# A nanobody against a Verrucomicrobiales magnesium transporter

The target was a magnesium transporter from Verrucomicrobiales, possibly just one domain of it.

Target sequence: MPSLEAPSDKPYPFVYFITIKNNSNQKVKIFGRKWILTSKDGQKLVVEGEGVVGQFPEILAGEEFNYNSYHVISCDSQVGGAFFGETNNGIPIYTKIPSFELTIPKWA

Starting nanobody, numbered sequentially along the chain: EVQLVESGGGLVQAGGSLGLSCSASGLIDSILYVGWYRQAPGKQREFVARIWVGGITRYADTVKGRFTISRDNAKNTVYLQMNSLKPEDTAVYYCSSLTIDDKTYWGQGTLVTVSS

Every structure and outcome here was computed, and none was measured in a lab.

## V53T and L98F

Following V53T and L98F, the binder was predicted to bind more tightly, and this mutant became the running best. In CDR2, valine had rested against the target's E48 and F84. Threonine kept F84, reached K34 and hydrogen-bonded to E48, plausibly a better match for that partly charged spot. In CDR3, F98 lay against the target's Y94, as leucine had.

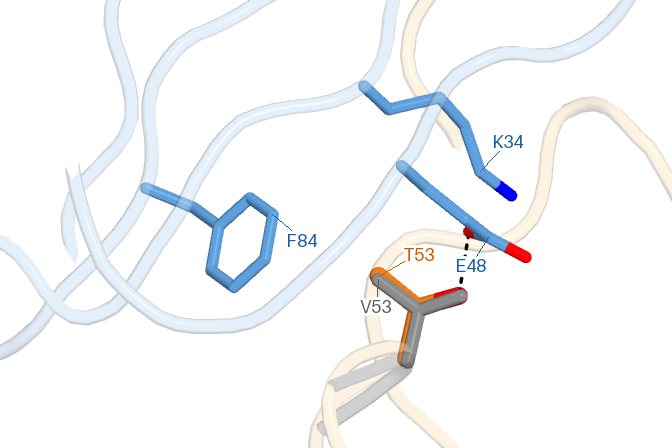
V53T beside target K34, E48 and F84, with the old side chain gray, the new one orange and target residues blue. Only one of the repeated predictions is pictured each time, with dashes for its possible hydrogen bonds; the text goes by what most predictions agree on, which may be fewer bonds.

## L32F and T53I

Introducing L32F and T53I weakened predicted binding. In CDR1, F32 added the target's A82 to leucine's contacts with K34, F84 and Y94. Isoleucine at 53 had no hydroxyl for the target's E48, and losing that hydrogen bond may have outweighed the extra packing.

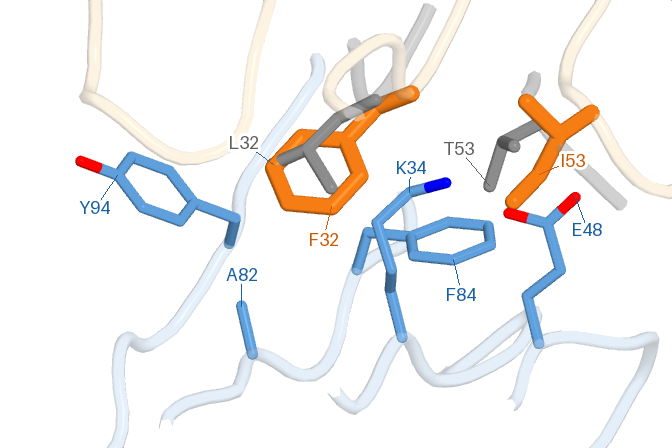
L32F and T53I with target K34, E48, A82, F84 and Y94.

## I31L and G55W

I31L and G55W made the modelled binding worse. Position 31 in CDR1 kept its backbone hydrogen bond to the target's K34. W55 leaned on the target's E50, which glycine had only brushed, but binder residues 53, 56 and 58 each lost a contact, suggesting that the bulky ring disturbed CDR2.

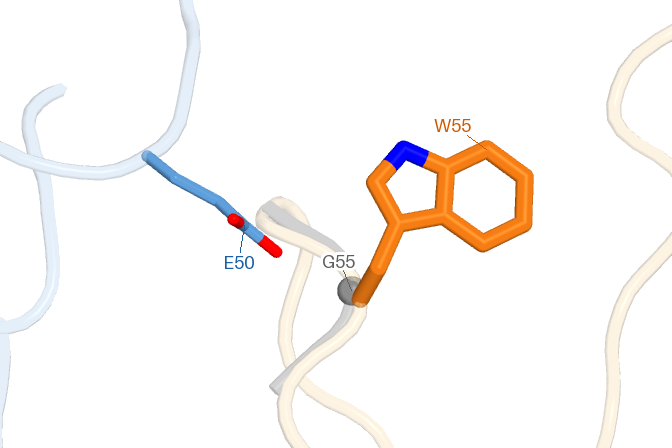
G55W next to target E50.

## I31L and G54V

For predicted binding, I31L with G54V was beneficial, and both swaps were carried forward. Glycine 54 had hardly reached the target, whereas valine settled against its E48, G49, E50 and F84, although the binder's T53 lost some packing. L31 kept the same backbone bond and had also appeared in the previous mutant, so filling the space at 54 seemed the likelier gain.

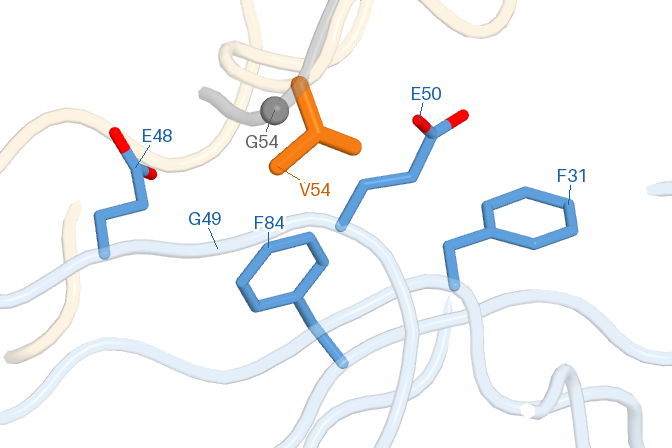
G54V among target F31, E48, G49, E50 and F84.

## S30V and R58E

The S30V and R58E mutant was expected to bind less strongly than the running best. Position 30 stayed at the fringe. In CDR2, R58 had formed a salt bridge with the target's E86, and glutamate put a like charge there instead. The binder's R50 and W52 also lost their hold on E86, consistent with repulsion.

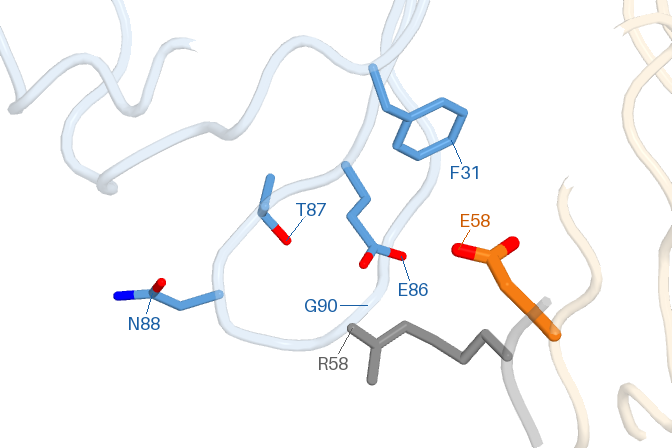
R58E with target F31, E86, T87, N88 and G90.

## W52M and I100Y

Following W52M and I100Y, predicted binding was far weaker. The binder's W52 had spread across the target's F31, F84, G85, E86 and P92, hydrogen-bonding to E86. Methionine lost G85, P92 and that bond, probably for want of a broad ring. In CDR3, Y100 gave up the target's K34 for Y94 and K96, and may have contributed too.

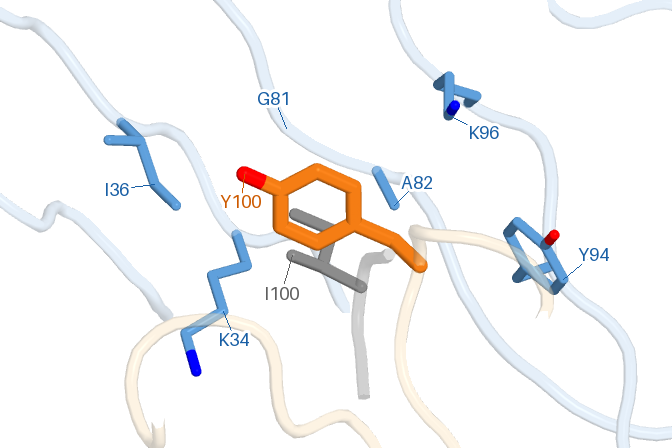
I100Y with target K34, I36, G81, A82, Y94 and K96.

## Y33T, R50G and D102L

With Y33T, R50G and D102L introduced, computed binding weakened sharply. Glycine erased R50's salt bridge to the target's E86, its hydrogen bond to the G90 backbone and its contact with P92, likely the main cost. In CDR1, T33 traded the target's P92 for a hydrogen bond to Y94, while L102 in CDR3 moved from Y94 to K96.

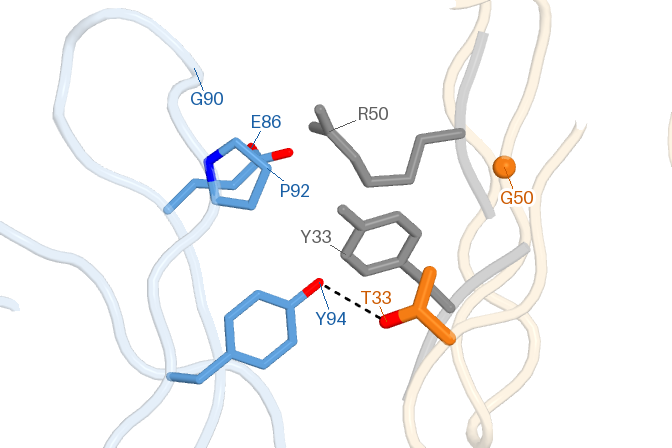
R50G and Y33T with target E86, G90, P92 and Y94.

## D29S and R58K

D29S and R58K made the binder a worse one in the prediction. In CDR1, S29 kept the backbone bond to the target's K34 but lost V46. K58 was still positive yet made no salt bridge with the target's E86, and the binder's W52 lost E86 too. Arginine's reach and forked tip apparently mattered beyond its charge.

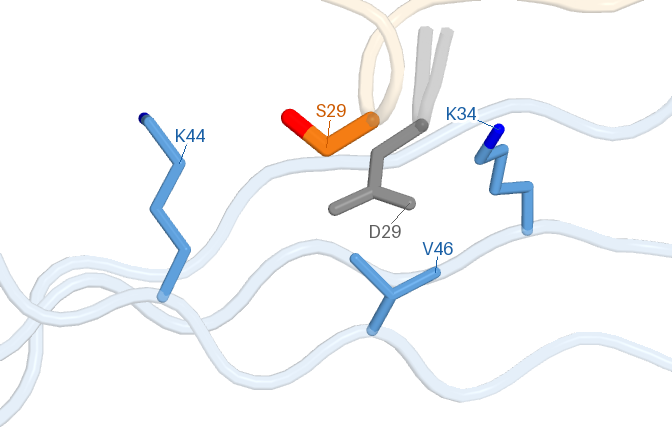
D29S near target K34, K44 and V46.

## D29L, W52Q and F98W

For predicted binding, D29L, W52Q and F98W together were severely detrimental. The mutant could not be placed reliably on the target, so its contacts explained nothing. Losing the broad ring of W52 was a plausible cause, but the other swaps could not be excluded.

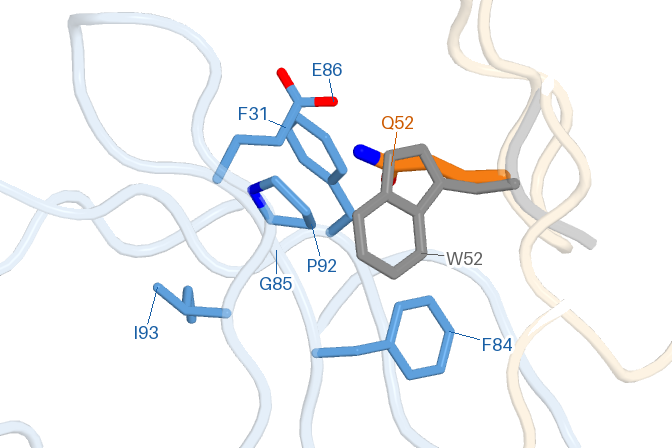
W52Q laid onto the earlier design's pose, with target F31, F84, G85, E86, P92 and I93.

## W52F and D101Y

The W52F and D101Y mutant appeared to bind less strongly in the model. F52 preserved much of tryptophan's footprint but lost the target's P92 and the hydrogen bond to E86. In CDR3, Y101 gave up a salt bridge with the target's K96 and merely grazed I36. Either loss could have accounted for the drop.

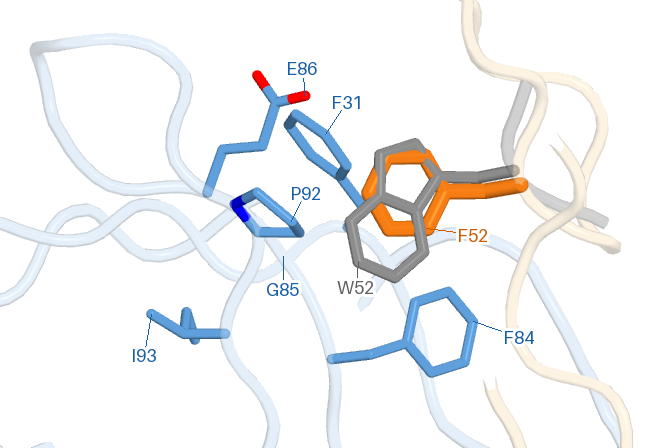
W52F against target F31, F84, G85, E86, P92 and I93.

## Y33F and R58F

Following Y33F and R58F, the binder was predicted to hold less tightly. F33 touched the target's P92 just as tyrosine had. F58 kept the target's G90 but could not form a salt bridge with E86, which again pointed to the value of arginine there.

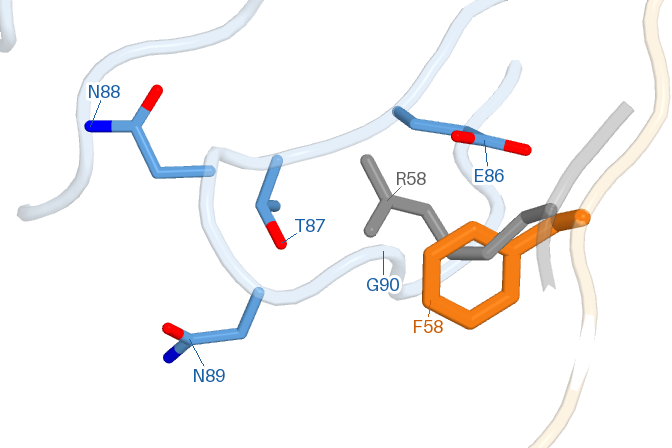
R58F with target E86, T87, N88, N89 and G90.

## L32N and R50Y

Introducing L32N and R50Y greatly weakened predicted binding, leaving no trustworthy pose to inspect. Leucine had nestled against the target's K34, F84 and Y94, and arginine had paired with E86. Presumably the loss of hydrophobic packing, charge pairing or both was responsible.

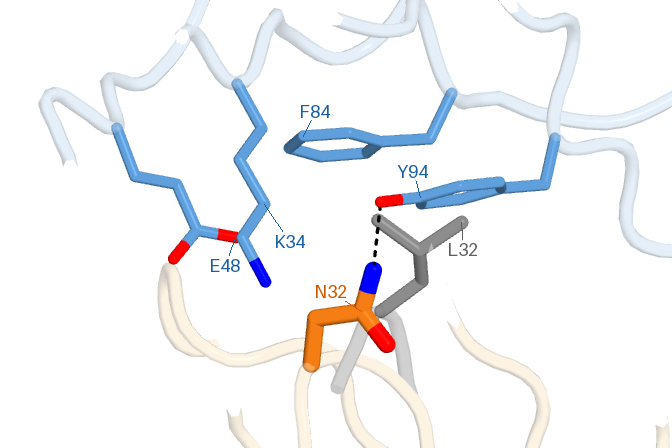
L32N with target K34, E48, F84 and Y94.

## S30E, Y33D and D102S

S30E, Y33D and D102S improved the modelled binding, and all three joined the running best. D33 left the target's P92 to lie against Y94 and hydrogen-bond to it. The binder's W52 also reached Y94, L32 gained A82 and T53 bonded to K34, although R50 and R58 lost G90. E30 only skirted the target's K34, I36 and K44, and S102 let go of Y94, so position 33 seemed the likeliest contributor.

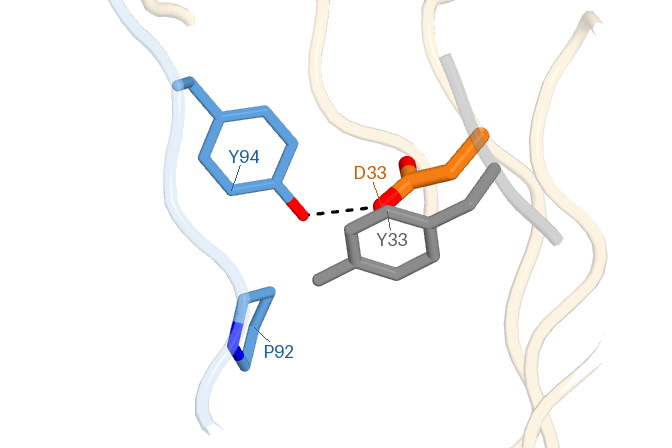
Y33D beside target P92 and Y94.

## D33N and D101N

For predicted binding, D33N with D101N was detrimental. Each swap removed a negative charge while keeping nearly the same shape. N33 lost the hydrogen bond to the target's Y94, and N101 the salt bridge to K96. The recent gains at binder L32, W52 and T53 vanished too, suggesting that one or both carboxylates helped seat the loops.

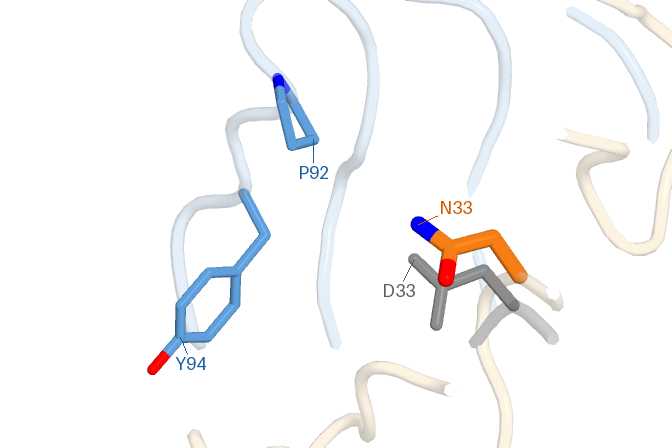
D33N beside target P92 and Y94.

## D29H and T53Q

The D29H and T53Q mutant was computed to bind less strongly than the running best. H29 reproduced aspartate's contacts. Q53 exchanged threonine's hydrogen bonds to the target's K34 and E48 for one to the backbone of R33, so the short hydroxyl side chain probably suited that pair better.

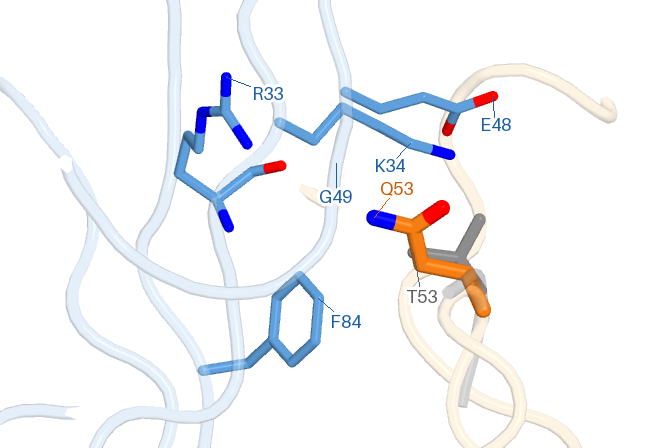
T53Q with target R33, K34, E48, G49 and F84.

## L31I and F98D

Following L31I and F98D, predicted binding was weaker. Position 31 kept its backbone bond. D98 gained a hydrogen bond to the target's Y94, but the binder's W52 lost G85, P92 and Y94. A charge at 98, where the side chain had been hydrophobic, may have unsettled that packing.

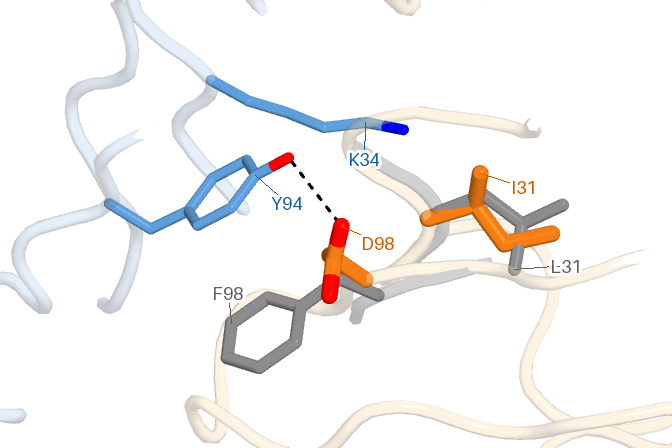
F98D and L31I with target K34 and Y94.

## L32H, D33N and S102Y

With L32H, D33N and S102Y introduced, expected binding fell steeply. All three new residues made hydrogen bonds, H32 to the target's K34, N33 to Y94 and Y102 to the Y94 backbone. However, H32 lost leucine's contacts with A82 and F84, and binder L31 and T53 lost their bonds to K34. The new polar contacts apparently could not make up for these losses.

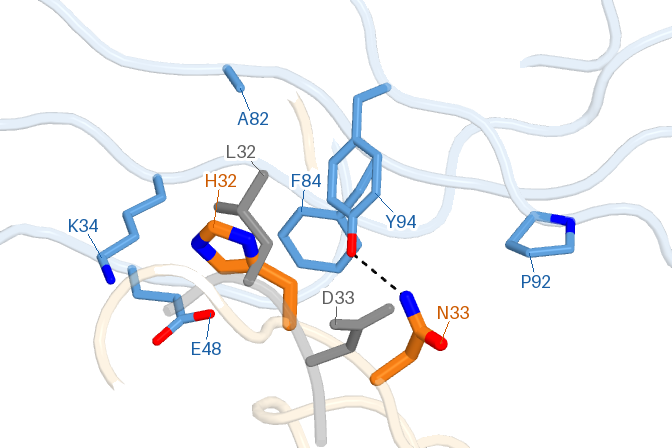
L32H and D33N with target K34, E48, A82, F84, P92 and Y94.

## L31N and F98V

L31N and F98V left predicted binding about the same, and the running best stood. N31 bonded to the target's K34 through its backbone, an interaction needing no particular side chain. V98 still touched the target's Y94, suggesting that a small hydrophobic residue could serve there.

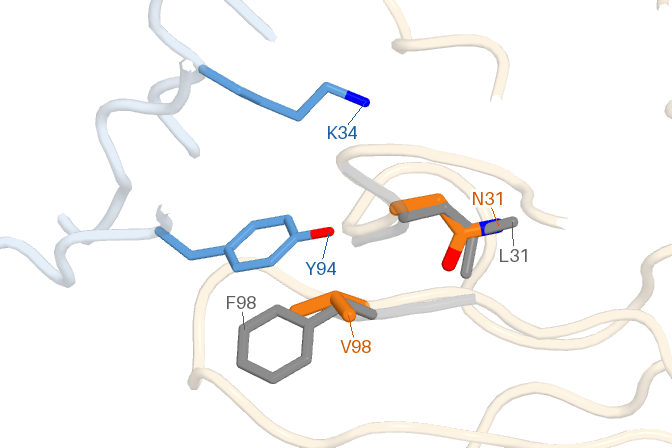
L31N and F98V with target K34 and Y94.

## The best design

The overall best carried S30E, I31L, Y33D, V53T, G54V, L98F and D102S. It was predicted to bind far better than the starting nanobody, with a confidently modelled interface.

Final sequence: EVQLVESGGGLVQAGGSLGLSCSASGLIDELLDVGWYRQAPGKQREFVARIWTVGITRYADTVKGRFTISRDNAKNTVYLQMNSLKPEDTAVYYCSSFTIDSKTYWGQGTLVTVSS

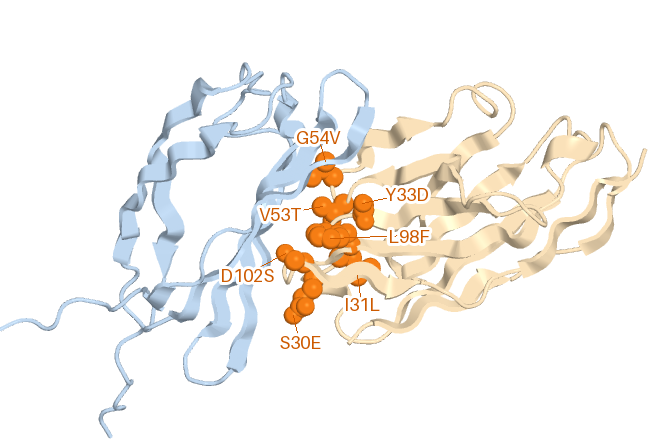
The final complex, with the target pale blue, the binder pale orange and side chains that differ from the start as orange spheres.

## What this target wants

The predictions favored hydrophobic packing on the target's strands around F84 and Y94, bordered by well-placed polar contacts. On the binder, that meant a broad W52 spanning the target's F31, F84, P92 and Y94, with L32 and V54 also against F84, I100 by I36 and A82, and a hydrophobic residue at 98 against Y94.

Among polar residues, they favored binder T53 between the target's K34 and E48, D33 at Y94, D101 opposite K96 and R58 opposite E86. R50 also looked worth keeping, though its only final contact was P92. Binder positions 29 and 31 held the target's K34 through the backbone, and 30 and 102 ended at the periphery.

The predictions argued against shrinking W52, replacing either arginine, putting an acid beside the target's E86, neutralizing D33 and D101, adding bulk at 55 or making 32 polar. Because every mutant combined swaps, these preferences remained inferences rather than isolated effects.